The target was CsoR, a bacterial copper-sensing transcriptional repressor.

Target sequence: MNEKKAKALLNFKKAQTHISKIMTMIENDEYCVDIMQQNLAVMGLLKSAQQSIMEGHLNSCFKDAMKTNDEDKQQKMIKEILVVSNWANR

Starting minibinder: SEEEEEEEREARSVFYVLEPFEKGLESLRADGVSDAKIGRIVLLIFRVLASHFGSPSIARELPEAIREAKVSGDALEVFRRLKRRIREALRRR

Folding the sequences together gives this model.
């Protein structure tokens, strides 16, 4: 597991803990704005995890593919990054 | 109009898609990959983008960027110029 995937996993673990706290806050009928602020923190953690995974990919698999002379592999990798990046920015 | 909104949305998508590719190209250069190979990779990226996006503004910009990349000794700068042109087109909205 590369360093960037490990960083992403930590952020996912933090998000998981935060989601559990949100569910408890809902069960305790806590103030909605406080719940929404916690949800925004989760959204930030998920976004950071996604960025870490992309950084790791660009510095490993993407870079390795681009250094080959296999244009089909290069094109496939480029298309994969295109799809993920386009979808994430919706 | 709906056509104008879709064109703006597509241009914004292209702009954000260019960001990871720019970072990847910078990483390749930092590793010592030749300018000639970076140029071939940039051309491949542009062709994939052109096949995926078809709005009038993208159909105008990508053929020009492809022509520039074919003759430039610095294809990464051509890539950055395309990114700036799309950003500026979005601002005029």
């Amino acid at each position: 597991m590369n360093e960037k995937k490990a960083k992403a996993l930590l952020n996912f673990k933090k998000a998981q803990t935060h989601i559990s706290k949100i569910m408890t806050m809902i069960e305790n009928d806590e103030y909605c704005v406080d719940i929404m602020q916690q949800n925004l923190a989760v959204m930030g953690l998920l976004k950071s995890a996604q960025q870490s995974i992309m950084e790791g990919h660009l510095n490993s698999c993407f870079k390795d593919a681009m250094k080959t002379n296999d244009e089909d592999k290069q094109q496939k990798m480029i298309k994969e990054i295109l799809v993920v990046s386009n979808w994430a920015n919706r | 109009s709906e056509e104008e909104e879709e064109e703006e949305r597509e241009a914004r998508s292209v702009f954000y898609v260019l960001e990871p590719f720019e970072k990847g190209l910078e990483s390749l250069r930092a590793d010592g990959v030749s300018d000639a190979k970076i140029g071939r990779i940039v051309l491949l990226i542009f062709r994939v983008l052109a096949s995926h996006f078809g709005s009038p503004s993208i159909a105008r910009e990508l053929p020009e960027a492809i022509r520039e990349a074919k003759v430039s000794g610095d294809a990464l700068e051509v890539f950055r110029r395309l990114k700036r042109r799309i950003r500026e087109a979005l601002r005029r909205r």

All structures here were modeled, so every effect on binding is a prediction rather than a measurement.

In the model, Y16T/S27G/F53Y appeared to leave the binder better at binding the target, and it became the baseline. Y53, in a loop, kept the phenylalanine's contact with target L82 and added a hydrogen bond to N86, as its extra hydroxyl allows. On helix 1, T16 gained a hydrogen bond to target N89, while G27 gave up the serine's bonds to N59 and K63. The new bonds may have outweighed that loss.

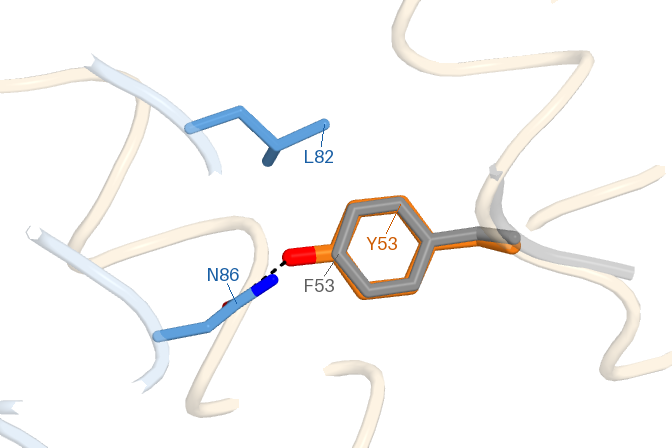
F53Y with target L82 and N86, showing the old side chain in gray, the new one in orange and target residues in blue. Here and below, any dashes link polar atoms that lie close in one sampled model; the description keeps to bonds found in a majority of the models.

If tested, D31Y/I41T would be expected to come out far behind the baseline. D31, on helix 1, had formed salt bridges with target K63 and K67, which a neutral tyrosine could not replace despite hydrogen bonding to K67. On helix 2, T41 still met target M66, but with less hydrophobic surface than isoleucine.

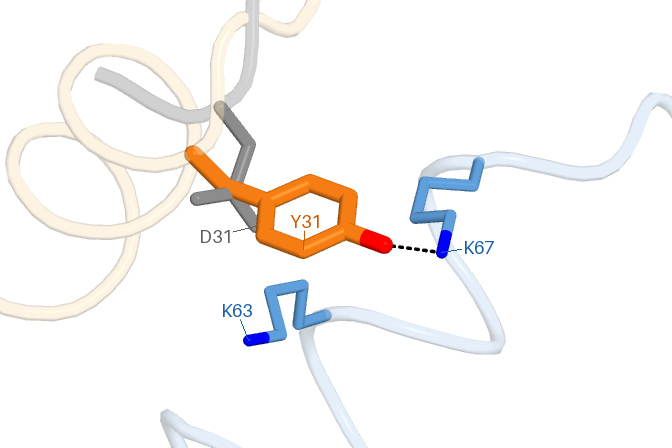
D31Y with target K63 and K67.

With D31W/K37V, the binder likely ranked far below the baseline, and the model could not place it reliably. Besides removing the salt bridges, the variant took away the helix 2 lysine that had hydrogen bonded to target N69 and the backbone of K67 and T68. Valine's side chain cannot make such bonds.

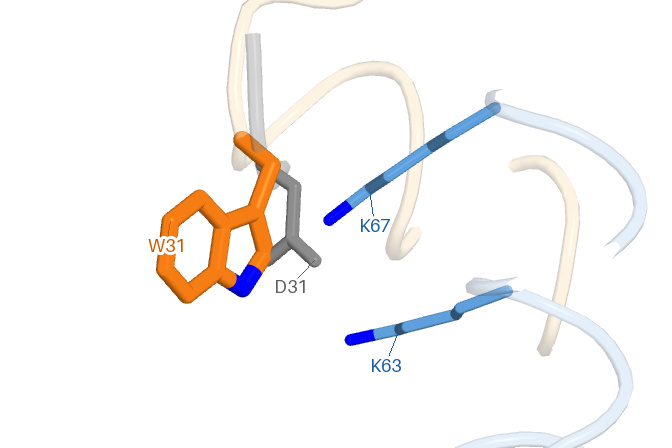
D31W with target K63 and K67, the variant overlaid on the earlier design's pose.

The main point about D31Y/V33M/L44M was that it weakened the predicted interaction. Y31 again lacked the salt bridges, and loop residue 33 shifted from target K67 to M66. On helix 2, M44 kept the leucine's contacts with target E71, Q74, Q75 and I78, making the lost charge the more obvious suspect.

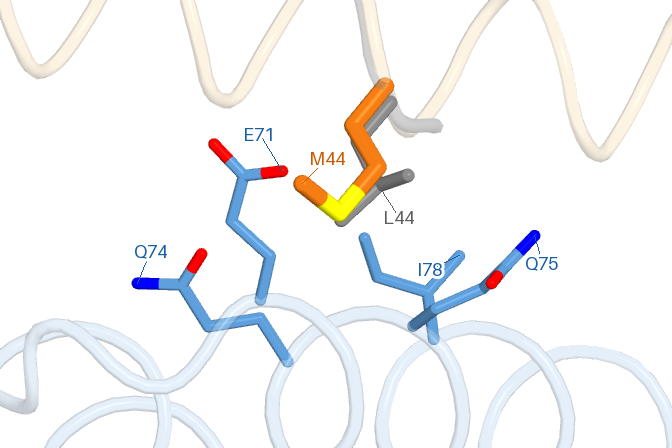
L44M with target E71, Q74, Q75 and I78.

Introducing V17N/V33I into the binder decreased its predicted affinity. V17, on helix 1, had rested against target L82 and S85, but asparagine kept only S85. Since I33 preserved the contact with target K67, a polar amide beside a hydrophobic patch was a plausible cause.

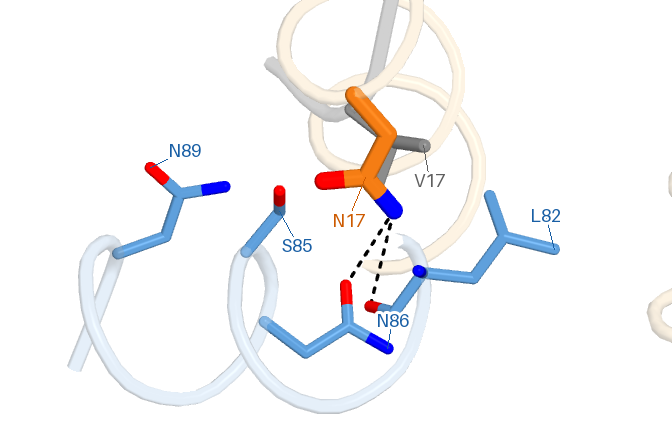
V17N with target L82, S85, N86 and N89.

In the model, R12W/K23I, both on helix 1, left binding about the same, and neither mutation was kept. I23 settled against target L58, which the lysine had only grazed. W12 found no lasting partner, whereas the arginine had brushed target N89.

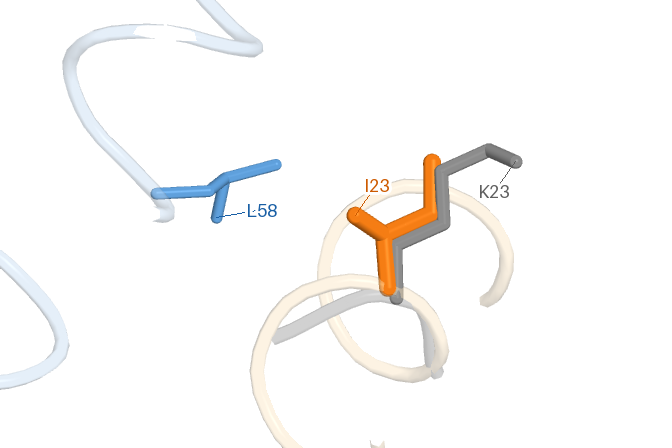
K23I with target L58.

If tested, F21S/L28Q/V33A should fall far behind the baseline, and its modeled placement was uncertain. F21 had lain against target I78 and I81, L28 against K63, M66 and K67, and V33 against K67. Smaller or polar replacements probably stripped away too much hydrophobic surface at once.

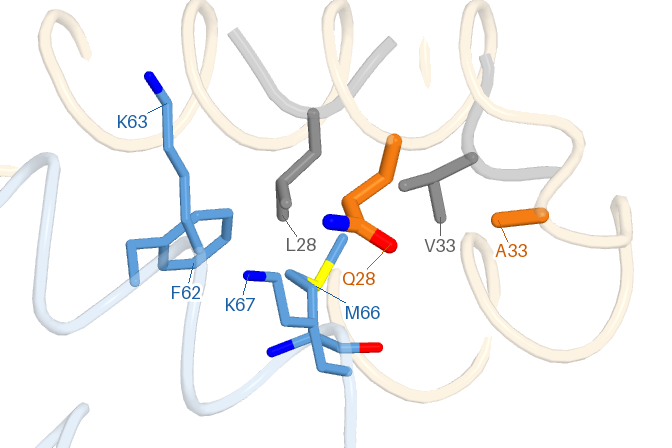
L28Q and V33A with target F62, K63, M66 and K67.

With L25Y/K37M, the binder's predicted rank was far below the baseline, with no dependable binding position. Methionine is nearly as long as lysine but lacks the amine that bonded to the target around K67, T68 and N69. L25, on helix 1, had only skimmed target F62, so a tyrosine there might instead have disturbed the binder's own fold.

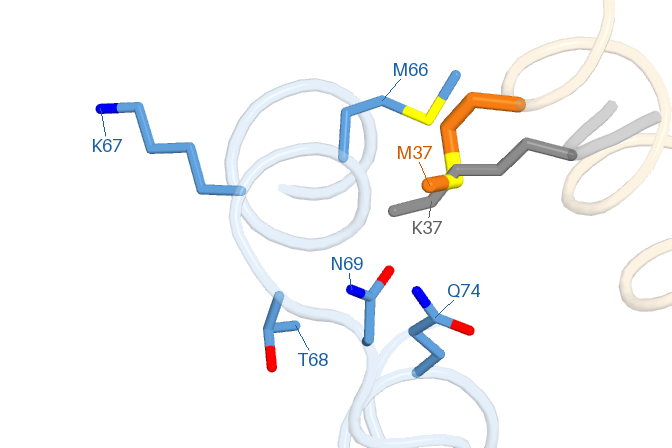
K37M with target M66, K67, T68, N69 and Q74.

What mattered about S13Q/P20W was that it strengthened the modeled interaction, making it the new baseline. P20 had touched target M54 and I81 from helix 1. The much larger tryptophan spread across M54, L58, V84 and S85 and hydrogen bonded to Q51, a good match for a hydrophobic patch with a polar rim. Q13 traded the serine's bond to target N86 for a backbone hydrogen bond with S85 and contact with N86 and N89.

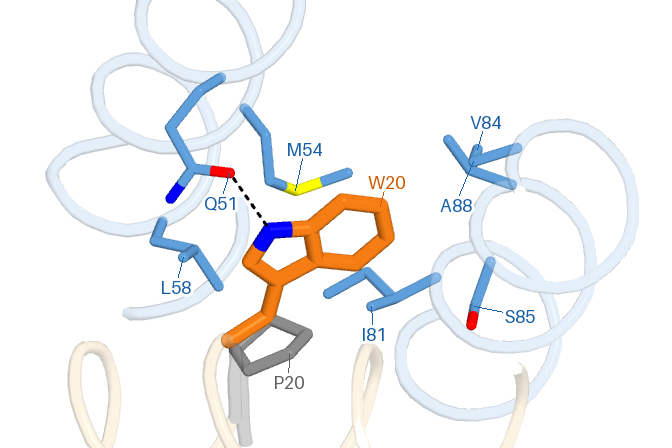
P20W with target Q51, M54, L58, I81, V84, S85 and A88.

Introducing R9Q/D31E lowered the computed affinity. E31 kept the salt bridges to target K63 and K67, so lost charge at that position was not the explanation. Q9, on helix 1, dropped the arginine's contact with target R90, and the hydrogen bonds from binder Q13, T16 and W20 to target S85, N89 and Q51 disappeared.

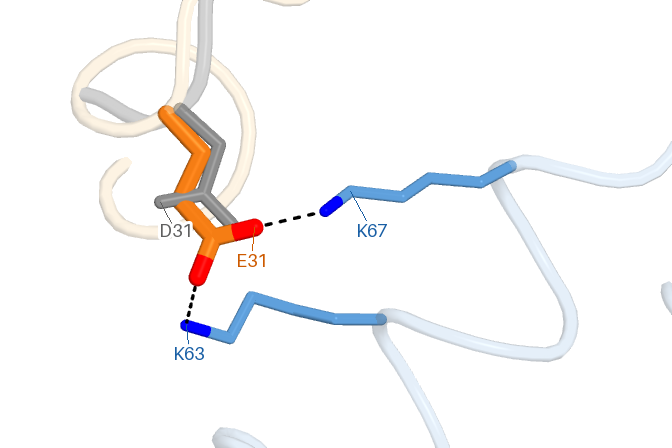
D31E with target K63 and K67.

In the model, D31Y/L44Y appeared to leave the binder far worse at binding, and no trustworthy complex emerged. The variant removed the charge facing target K63 and K67 and put a bulky ring where leucine had fitted among E71, Q74, Q75 and I78. Both could have contributed.

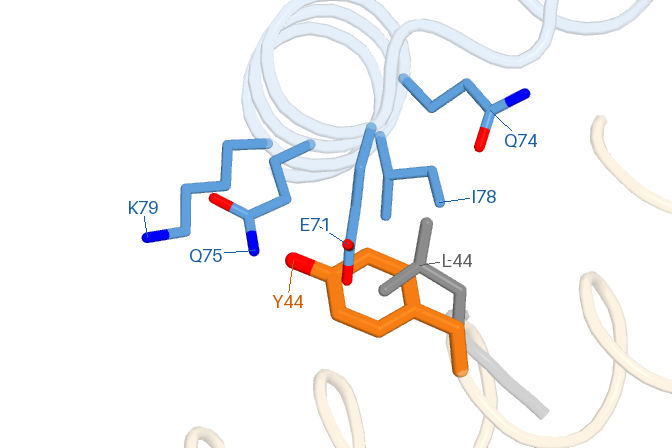
L44Y with target E71, Q74, Q75, I78 and K79.

If tested, K23I/V48L would be expected to beat the baseline, which it replaced. On helix 2, the longer L48 reached target Q75 and K79 as well as I78, the valine's partner. I23 again lay against target L58. Because K23I had made little difference alongside R12W, V48L was the likelier source of the gain, though it was never tried alone.

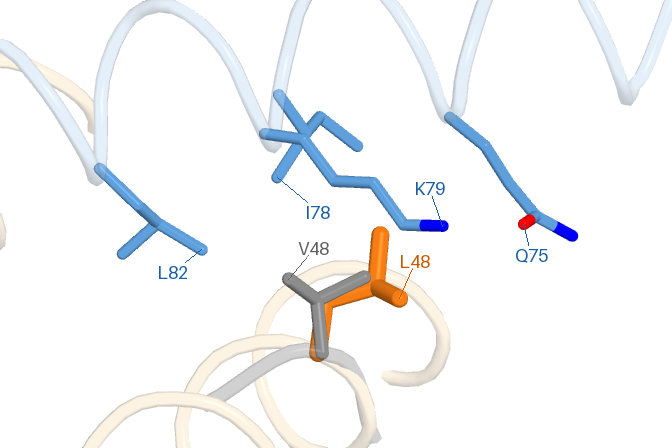
V48L with target Q75, I78, K79 and L82.

With L49F/H52E, both on helix 2, the binder likely ranked below the baseline. By this stage H52 lay against target L82, V83 and N86, hydrogen bonding to N86 and the L82 backbone. Glutamate, which lacks the ring and its hydrogen bond donor, kept only contact with L82. F49 made firmer contact with target L82, apparently without compensating.

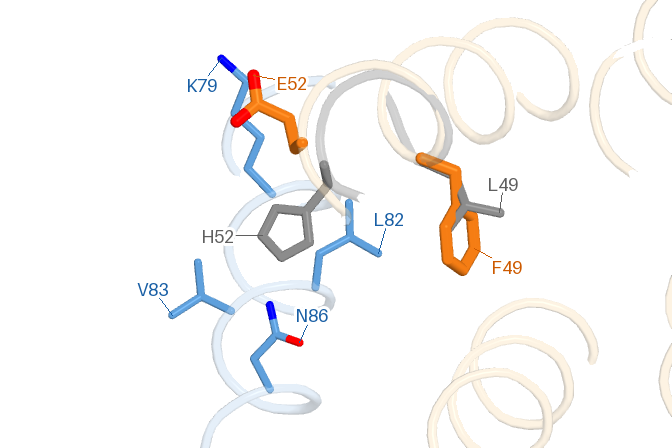
H52E and L49F with target K79, L82, V83 and N86.

The upshot of R12H/L44F was a weaker predicted interaction. H12 largely withdrew from target N89, which the arginine had been lying against. F44 kept the leucine's contacts with target Q74, Q75 and I78, but binder Q13 and H52 lost hydrogen bonds to target N86. The rigid ring may have nudged the binder out of position.

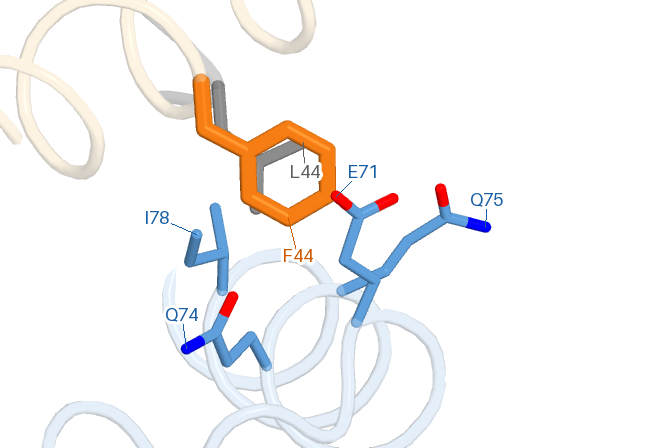
L44F with target E71, Q74, Q75 and I78.

Introducing V14L/V17A/L49A left the predicted affinity essentially unchanged, and the baseline stayed. Position 14 had no stable target contact, and position 49 only grazed target L82, before or after. A17 lost most of the valine's contact with target I81, L82 and S85. That tolerance suggested that the trouble with N17, if it was responsible, had been polarity more than lost contact.

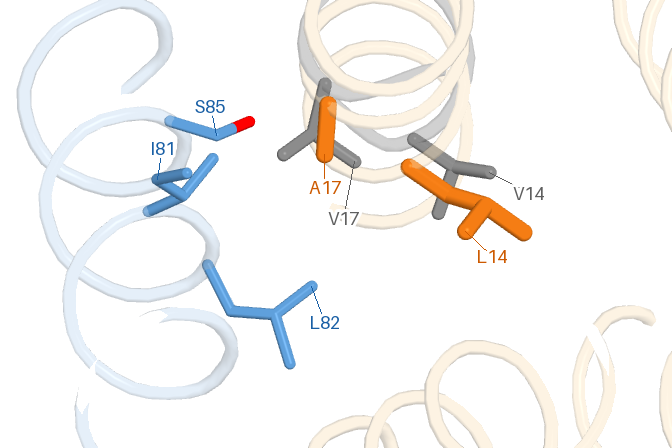
V17A and V14L with target I81, L82 and S85.

In the model, W20P/D31E/S55P made the binder far worse at binding. Proline returned to target M54 and I81, giving up the tryptophan's hold on Q51, L58, V84 and S85. E31 kept its salt bridges, and loop position 55 stayed clear of the target. Losing the tryptophan was the clearest explanation, although D31E had appeared in a weaker variant before.

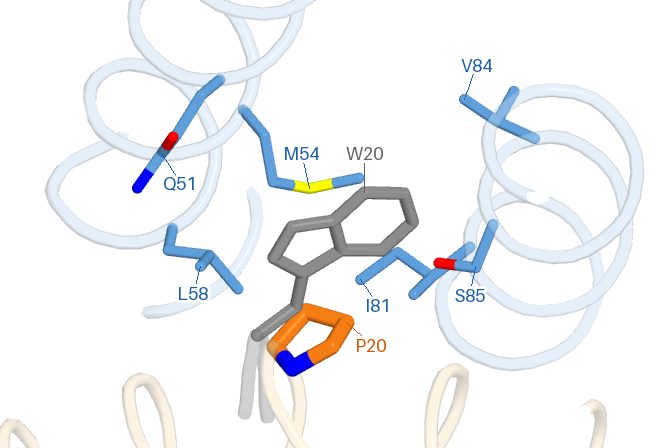
W20P with target Q51, M54, L58, I81, V84 and S85.

If tested, R12T/L44Y should trail the baseline. The short T12 scarcely reached target N89, and Y44 kept target Q75 and I78 but lost Q74. Binder Q13 also let go of target N86. As with F44, a ring may have fitted poorly, but both variants also removed R12.

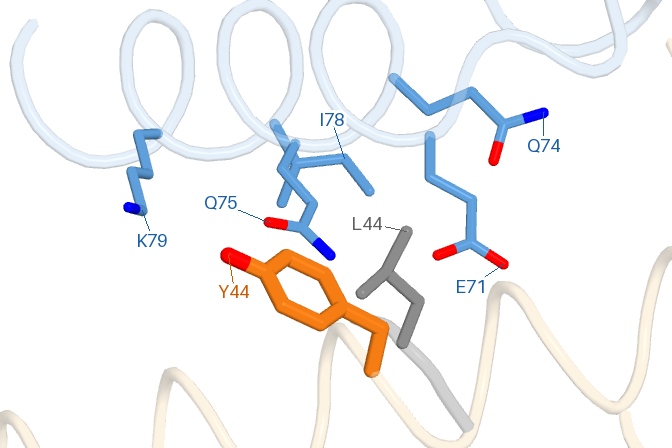
L44Y with target E71, Q74, Q75, I78 and K79.

With L25R/L49K, the binder's modeled rank was far below the baseline. R25 lost the leucine's faint contact with target F62, K49 put a charged side chain against hydrophobic target L82, and binder W20 lost its bond to target Q51. Both leucines had had little target contact, so the charges may have upset the binder's core.

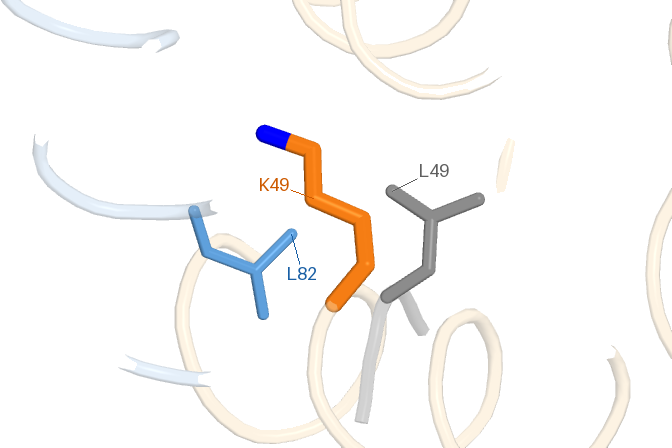
L49K with target L82.

The best design overall carried S13Q/Y16T/P20W/K23I/S27G/V48L/F53Y. It was predicted to bind far better than the starting design, with a confidently modeled interface.

Final sequence: SEEEEEEEREARQVFTVLEWFEIGLEGLRADGVSDAKIGRIVLLIFRLLASHYGSPSIARELPEAIREAKVSGDALEVFRRLKRRIREALRRR

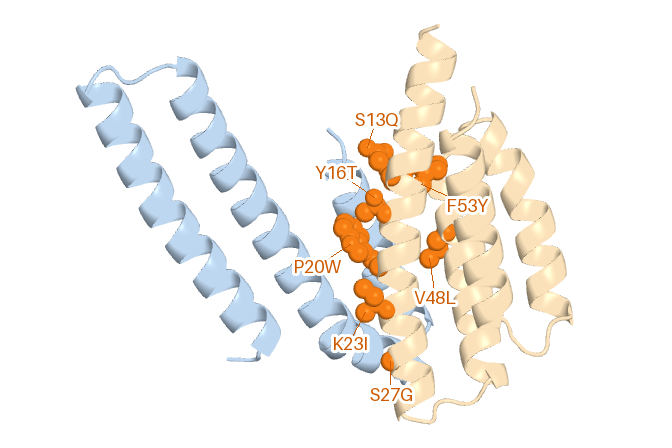
The final complex, with the target in pale blue, the binder in pale orange and side chains that differ from the start as orange spheres.

Although mutations were always tried in combination, the predictions favored broad hydrophobic coverage of the target with polar anchors at either end. The coverage came from tryptophan at binder position 20, over target M54, L58 and V84, and from binder F21, L28, I41, L44, I45 and L48 along target F62, M66, I78, I81 and L82. Leucine was the preferred side chain at 44 and 48, while position 17 accepted either valine or alanine.

At one end, the predictions favored aspartate at binder position 31, facing target K63 and K67, and lysine at 37, bonding to target N69 and the nearby backbone. At the other, they favored hydrogen bonding side chains, binder Q13, H52 and Y53, around target S85 and N86. They argued against replacing D31, even with glutamate, removing the amine at 37 or shrinking W20. Rings at 44, glutamate at 52, and polar or charged residues at 17, 21, 25, 28 and 49 also appeared only in variants predicted to bind more weakly.